Interviewer: Which surface of the target does the binder cover?

Designer: A patch of helix, strand and loop, including the N-terminus, on a CpsD/CapB family tyrosine-protein kinase from Derxia. All structures and binding effects here are computed predictions, with no measurements behind them.

Interviewer: The target sequence is: MSQAVIDLVLRLDALVPATRGRVTEFIAPSGGEGVSTVAWSFAEVAATLYGRRVLVLGITPEVLGDAPSRSRPLFEALRQGTPVDDLVSEVGHNLHAGALVPPGHSRRRTAADLSDPAVWRHMRSRFDEIVLDVPPASRSKLGLVCAPFADAVLVVLEAERTRAPVAEKLVANLRSLRANVVGTVLNRRRFYVPDALYRRL

The starting nanobody, numbered sequentially along its chain, is: EVKLVESGGGLVQPGGSLRLSCAASGSISSFFIMGWYRQTPGKQRDLVADINEDGRTYYGDSVKGRFTISRDNTKNTVYLQMNSLKPEDTAVYYCYGFKLPPTLYWGQGTQVTVSS

Folding the sequences together gives this model.
């Protein structure tokens, strides 16, 4: 299990060199493909085995209820000069969590904030890896909005369940936005074993 | 809803041992990471040790070789075995758990005091 994720990190490093502030997006077409498991496992390996300072950004409806400091709109606060370290939570060694869209915040406002290059430069200066764990394309356009800012986009599919036309449509949509789709991850839901990236679509 | 409850803290002489326990009200197999932070007066919380769902561990430099973290999924408990305790280990120790979707859970803390 961990070896497949280690192989994913190594193969991504070969395709998109691991430089400071590398942004990697994990996206799936439908939901249930195991995107968050793959993204967080990737992040944990990068943090603990490779000693990288990692930030994972995703949709978090609640961060333990009574933690209001972490419910602030991350991109808006960054644009207003709040240091990123005040807006994220350490959840393990070298491993940090932040919210793309905090609870109760407008998705349209978030899209505008995501377009600010200075916010991305700030985050890139503070972390070695930035991992985007976005909602499925079928439920939200947020992943498509984020994809052009990523250095690499990985499409997570469920082996023997995701139909080829569904996967091809997502890749086409991502590429029409000029996102760098570097490959696919085939995940086997019952064993949670991601297959290594193997080819371009 | 999951609650974390620490136990096993107390007063111990230098060189002694303590075993902290963190019992979860639900299954700990659903936690991506569980572990321990400590806070000394006037300082920020320090990550002491953590363990992921696959059993991979991390230890802070000041405790490596003296402390051992483990998990028992059948008892829904995470343990911190603390050997060769030093006065510098005196702190409030907090259990934490991290679940997916991202949610962070904290215990109330247990005092560990190492004093001659």
């Amino acid at each position: 299990m961990s070896q497949a994720v280690i192989d994913l990190v190594l193969r991504l490093d070969a395709l998109v060199p691991a430089t400071r502030g590398r942004v990697t997006e994990f996206i799936a077409p439908s939901g249930g493909e195991g995107v968050s498991t793959v993204a967080w496992s990737f992040a944990e390996v990068a943090a603990t085995l490779y000693g990288r300072r990692v930030l994972v950004l995703g949709i978090t409806p609640e961060v333990l209820g009574d933690a209001p400091s972490r419910s602030r709109p991350l991109f808006e606060a960054l644009r207003q000069g709040t240091p990123v370290d005040d807006l994220v939570s350490e959840v393990g060694h070298n491993l940090h969590a932040g919210a793309l869209v905090p609870p109760g915040h407008s998705r349209r406002r978030t899209a505008a904030d995501l377009s600010d290059p200075a916010v991305w430069r700030h985050m890139r200066s503070r972390f070695d890896e930035i991992v985007l764990d976005v909602p499925p394309a079928s439920r939200s356009k947020l992943g498509l909005v984020c994809a052009p800012f990523a250095d690499a986009v990985l499409v997570v599919l469920e082996a023997e369940r995701t139909r080829a036309p569904v996967a091809e449509k997502l890749v086409a949509n991502l590429r029409s936005l000029r996102a760098n789709v570097v490959g696919t991850v085939l995940n086997r839901r019952r064993f949670y074993v991601p297959d290594a990236l193997y080819r371009r679509l | 809803e999951v609650k974390l409850v620490e136990s096993g803290g107390g007063l111990v002489q230098p060189g002694g041992s303590l075993r902290l326990s963190c019992a979860a009200s639900g299954s700990i197999s659903s936690f991506f990471i569980m572990g321990w932070y400590r806070q000394t007066p006037g300082k920020q919380r320090d990550l002491v040790a953590d363990i992921n769902e696959d059993g991979r561990t991390y230890y802070g430099d000041s405790v490596k070789g003296r402390f051992t973290i483990s998990r028992d999924n059948t008892k829904n408990t995470v343990y911190l075995q603390m050997n060769s305790l030093k006065p510098e280990d005196t702190a409030v120790y907090y259990c934490y758990g991290f679940k997916l979707p991202p949610t962070l859970y904290w215990g109330q803390g247990t005092q560990v005091t190492v004093s001659s």

How do they meet?

Designer: The binder's Phe32, Phe98, Leu100 and Pro102 gather around target Trp40. Its Asn52 and Arg56 engage target Glu44, while Tyr37, Leu47, Asp50, Tyr58 and Leu104 meet the target's stretch from Glu90 to His93.

Interviewer: What do Ile33→Ser in CDR1, plus Tyr96→Ser and Pro102→Phe in CDR3, do?

Designer: The predicted effect is strongly negative, and no reliable pose emerges. Ile33 and Tyr96 only graze target Val91 and Gly92, while Pro102 rests against Trp40 and Thr60. Shrinking two side chains while enlarging a third may spoil the fit, but no single change can be blamed.

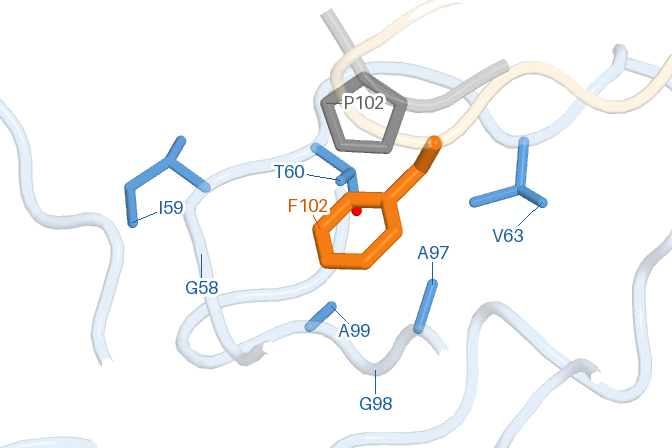
Pro102→Phe laid onto the earlier pose near target Thr60 and Val63, with the old side chain gray, the new orange and target residues blue. The close-ups each come from a single predicted structure, whose polar contacts are dashed; the text follows the consensus of the predictions, so the two can differ.

Interviewer: And Tyr105→Leu, in CDR3?

Designer: That is predicted to be neutral. Neither side chain makes lasting contact with the target, so we keep tyrosine.

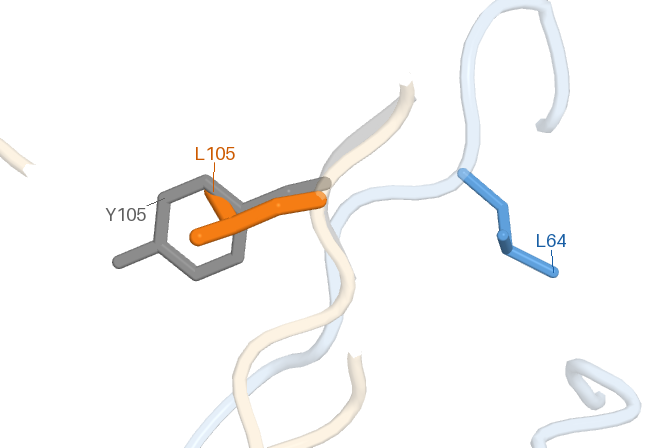
Tyr105→Leu, with target Leu64.

Interviewer: What about Tyr58→Glu in CDR2, with Phe98→Trp and Tyr105→Trp in CDR3?

Designer: Together they have a large negative predicted effect, leaving the binder's placement uncertain. Tyr58 normally lies against target His93, and Phe98 against Trp40 and Val91. Losing one ring or enlarging the other could disrupt that packing.

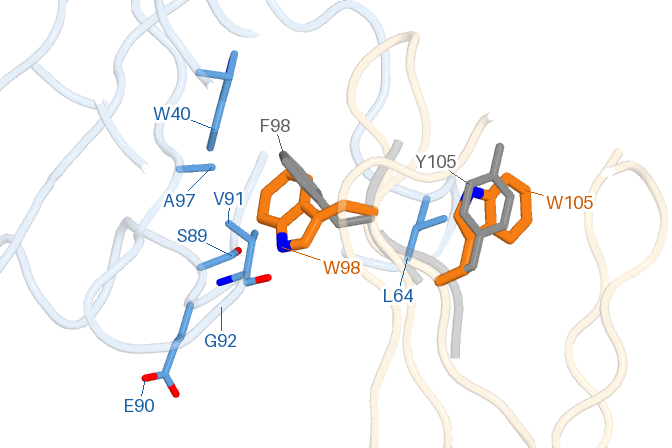
Phe98→Trp and Tyr105→Trp laid onto the earlier pose near target Trp40, Leu64 and Val91.

Interviewer: Suppose the only change is Phe98→Tyr?

Designer: The prediction is again strongly negative, with no dependable pose. Tyrosine adds just a hydroxyl, which suggests that the space by target Trp40 and Val91 is too tight or too nonpolar for it.

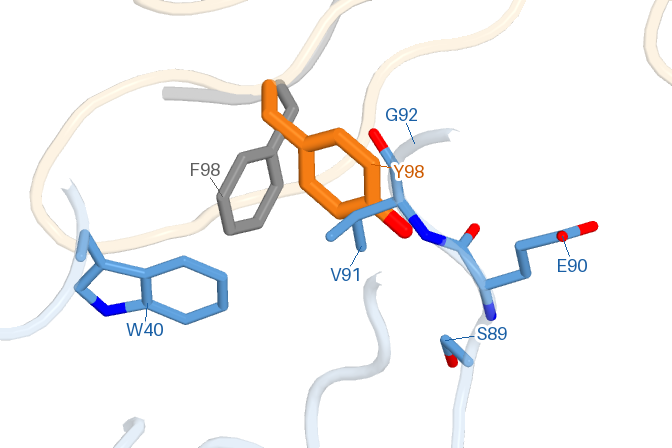
Phe98→Tyr laid onto the earlier pose near target Trp40 and Val91.

Interviewer: How does Tyr105→Ser fare?

Designer: The predicted effect is neutral. Serine also forms no steady contact, so size seems to matter little here. The starting sequence remains our working design.

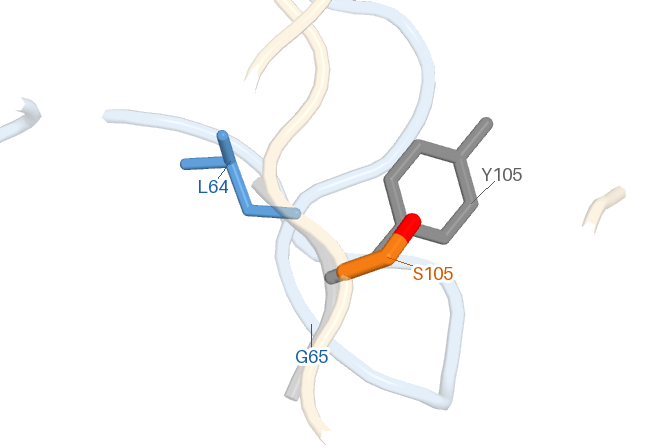
Tyr105→Ser, with target Leu64 and Gly65.

Interviewer: What does Asp54→Glu do in CDR2?

Designer: Its predicted effect is positive. Aspartate only brushes target Met1 and Ser2, whereas glutamate lies against Ser2 and hydrogen-bonds to its side chain and backbone. The extra methylene probably supplies the reach. This becomes the working design.

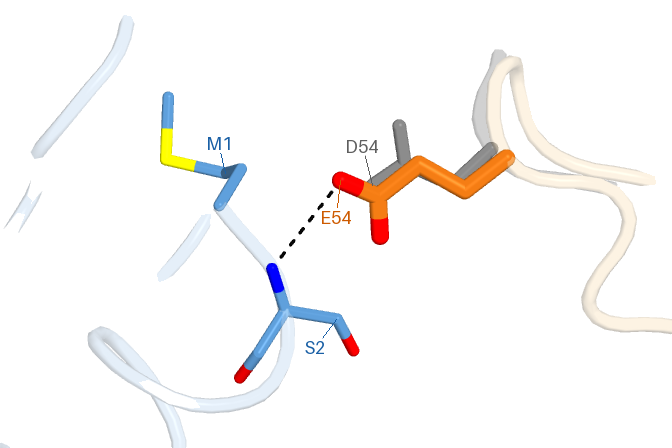
Asp54→Glu, with target Met1 and Ser2.

Interviewer: And Leu104→Gln, in CDR3?

Designer: Positive, by the prediction, so we carry it forward. Glutamine keeps leucine's contact with target Val91, adds Leu64 and hydrogen-bonds to the backbone of Glu90. An amide can pair with a strand's backbone, as leucine's side chain cannot. Binder Tyr96 also gains packing and a backbone hydrogen bond at Val91, although Tyr37 loses its bond to Glu90.

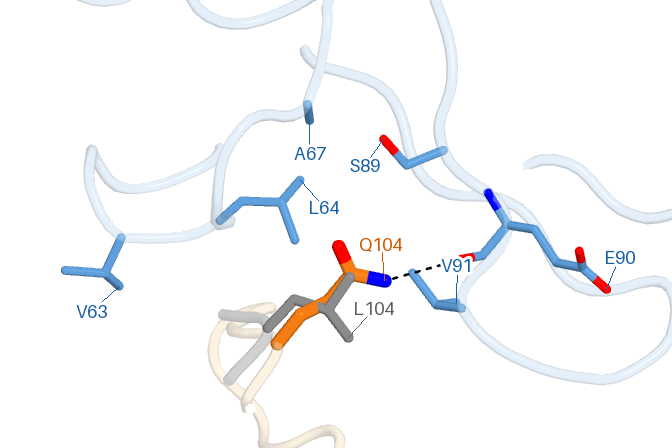
Leu104→Gln, with target Leu64, Glu90 and Val91.

Interviewer: What happens with Arg56→Ile in CDR2?

Designer: A sharply negative effect is predicted. Arginine forms a salt bridge with target Glu44, hydrogen-bonds to Ser2 and leans on Thr48 and Leu49. Isoleucine merely skims Thr48. Leaving Glu44 without its charged partner is a likely cost, and Arg56 stays.

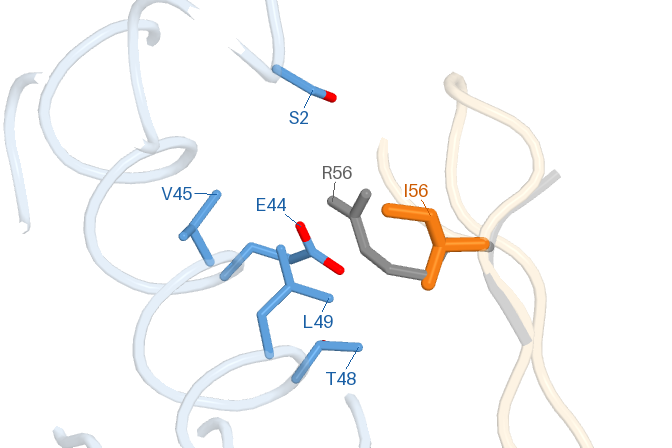
Arg56→Ile, with target Ser2, Glu44, Thr48 and Leu49.

Interviewer: And Arg56→Ile combined with Phe32→Met and Ile33→Arg in CDR1?

Designer: The predicted effect is positive, and all three enter the working design. Where Ile33 hardly reached the target, Arg33 forms a salt bridge with Glu44, lies along Gly92 and Leu95, and hydrogen-bonds to the backbone of His93. It plausibly takes over from Arg56, though this design doesn't isolate its contribution. Met32 keeps only Trp40 of phenylalanine's target contacts, and Ile56 touches little. Binder Tyr37 regains target Glu90, and Glu54 shifts from Ser2 to the backbone of Met1.

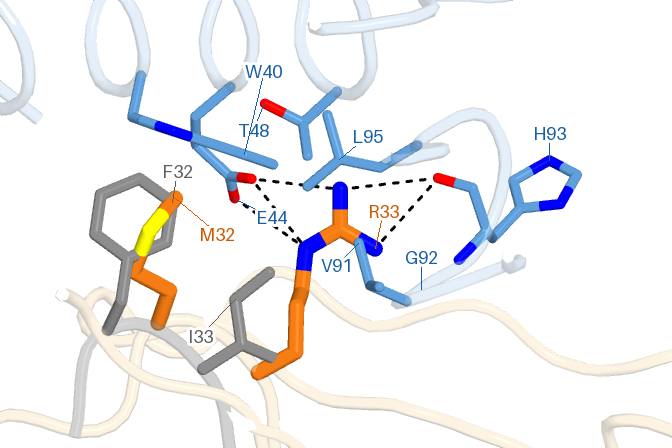
Ile33→Arg and Phe32→Met, with target Trp40, Glu44, His93 and Leu95.

Interviewer: From there, what does Arg33→Asn do?

Designer: It has a strongly negative predicted effect, and the binder finds no convincing position. Asparagine is short and uncharged, so it presumably cannot connect target Glu44 and His93 as arginine does, and Arg56 is no longer there to compensate.

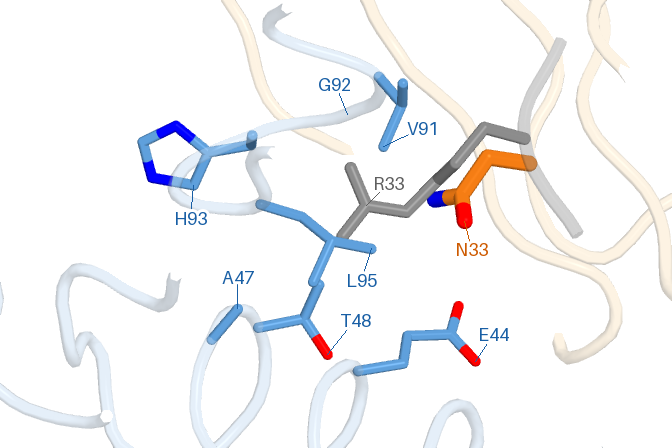
Arg33→Asn, with target Glu44, Gly92, His93 and Leu95.

Interviewer: How about Asp50→Gln, in CDR2?

Designer: The prediction is negative. Both residues hydrogen-bond to the backbone of target His93. Binder Arg33, however, loses its contact with Gly92 and gains bonds to Thr48 and the backbone of Val91. Aspartate may help position that arginine, but the contacts don't clearly explain the decline.

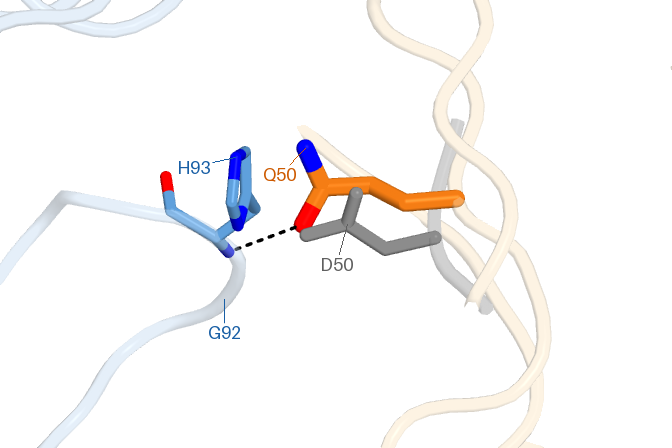
Asp50→Gln, with target Gly92 and His93.

Interviewer: And Arg33→His?

Designer: Its predicted effect is negative, though milder than asparagine's. Histidine still touches target Gly92 and hydrogen-bonds to Glu44, but the salt bridge and the contacts with His93 and Leu95 disappear. A shorter, mostly uncharged side chain seems only a partial substitute, even with a new backbone bond from binder Pro102 to target Val63.

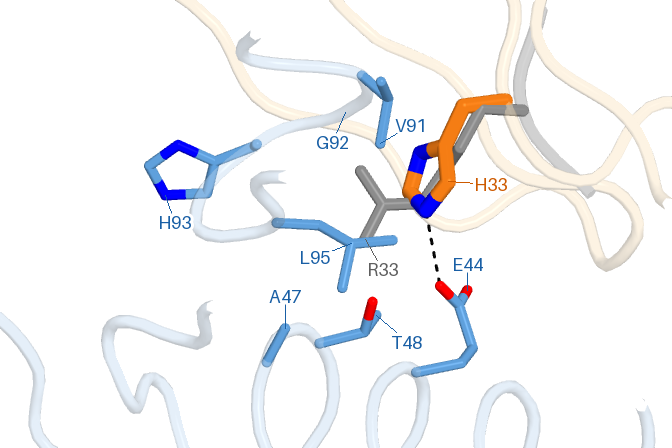
Arg33→His, with target Glu44, Gly92, His93 and Leu95.

Interviewer: What does Phe98→Tyr do in this working design?

Designer: The predicted effect is heavily negative here too, with no trustworthy pose. Target Trp40 and Val91 appear to prefer the plain phenyl ring in both backgrounds.

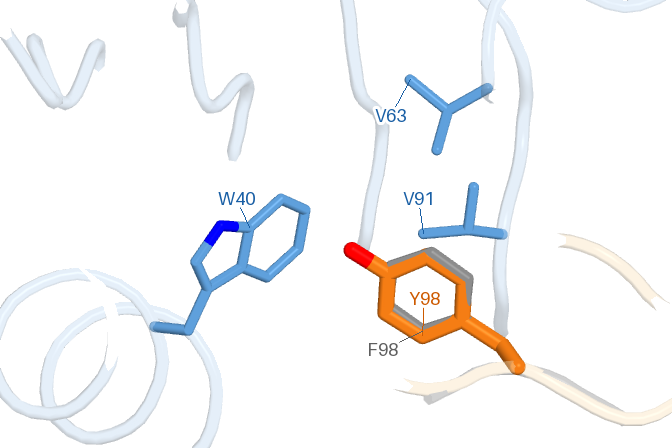
Phe98→Tyr laid onto the earlier pose near target Trp40, Val63 and Val91.

Interviewer: What about Arg33→Thr, Ile56→Arg and Gln104→Leu together?

Designer: They give a large negative predicted effect. Arg56 restores a salt bridge to target Glu44 and bonds to Thr48, but Thr33 gives up arginine's contacts and only grazes Val91. Leu104 touches Leu64 and Val91 without the bond to Glu90's backbone, and binder Tyr96 lets go of Val91. Pairing with Glu44 apparently cannot offset these combined losses.

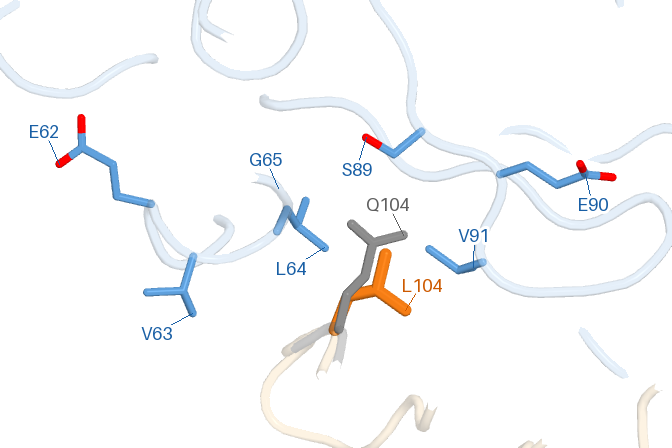
Gln104→Leu, with target Leu64, Glu90 and Val91.

Interviewer: And Tyr96→Phe?

Designer: Neutral, according to the prediction. The ring still rests on target Val91 but loses the hydrogen bond to its backbone, while binder Arg33 gains one to Thr48. The hydroxyl looks dispensable, though the working design keeps it.

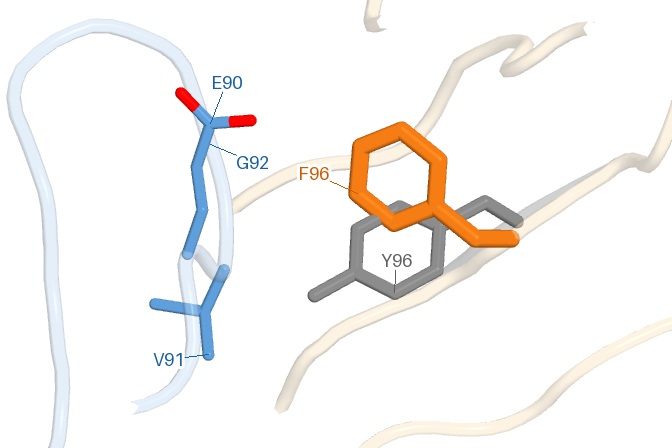
Tyr96→Phe, with target Glu90, Val91 and Gly92.

Interviewer: What follows from Met32→Tyr, Tyr96→Met and Pro102→Val?

Designer: The predicted effect is strongly negative, and no clear pose remains. Met32 and Pro102 both contact target Trp40, and Tyr96 holds Val91. Added bulk, a lost ring or a more flexible loop could each contribute.

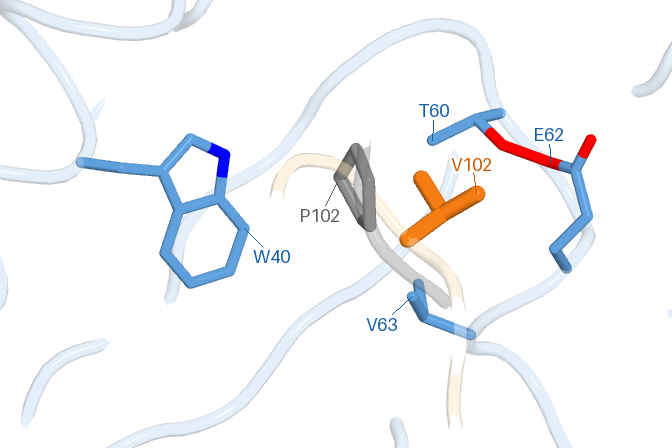
Pro102→Val laid onto the earlier pose near target Trp40, Thr60 and Val63.

Interviewer: Which design is best overall?

Designer: The one carrying Phe32→Met, Ile33→Arg, Asp54→Glu, Arg56→Ile and Leu104→Gln. Its predicted gain over the start is large, and its interface is modelled with confidence.

Its sequence is: EVKLVESGGGLVQPGGSLRLSCAASGSISSFMRMGWYRQTPGKQRDLVADINEEGITYYGDSVKGRFTISRDNTKNTVYLQMNSLKPEDTAVYYCYGFKLPPTQYWGQGTQVTVSS

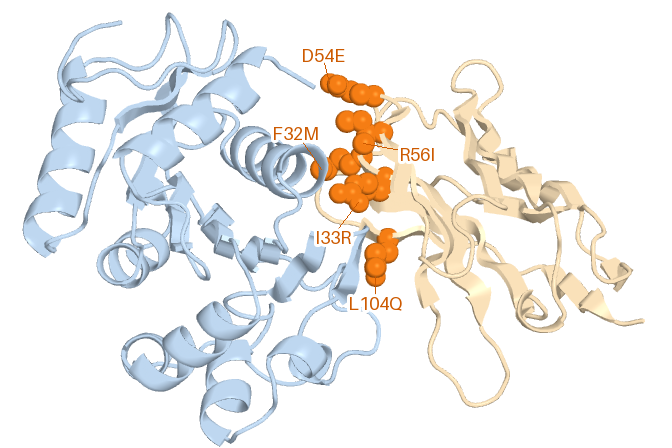
The whole final complex, with the target pale blue, the binder pale orange and the side chains that differ from the start as orange spheres.

Interviewer: What does this target want from a binder?

Designer: The predictions favor nonpolar side chains around target Trp40, supplied by Met32, Phe98, Leu100 and Pro102. They favor an arginine paired with target Glu44, best seen at binder position 33, where it also reaches His93. Along the target's backbone, they favor Gln104 at Glu90, Asp50 at His93 and the longer acid, Glu54, at the N-terminus. Either tyrosine or phenylalanine at binder position 96 suits target Val91, and position 105 tolerates leucine or serine. They disfavor a hydroxyl on Phe98, glutamine in place of Asp50, shorter replacements for Arg33, and leaving target Glu44 without a positively charged partner.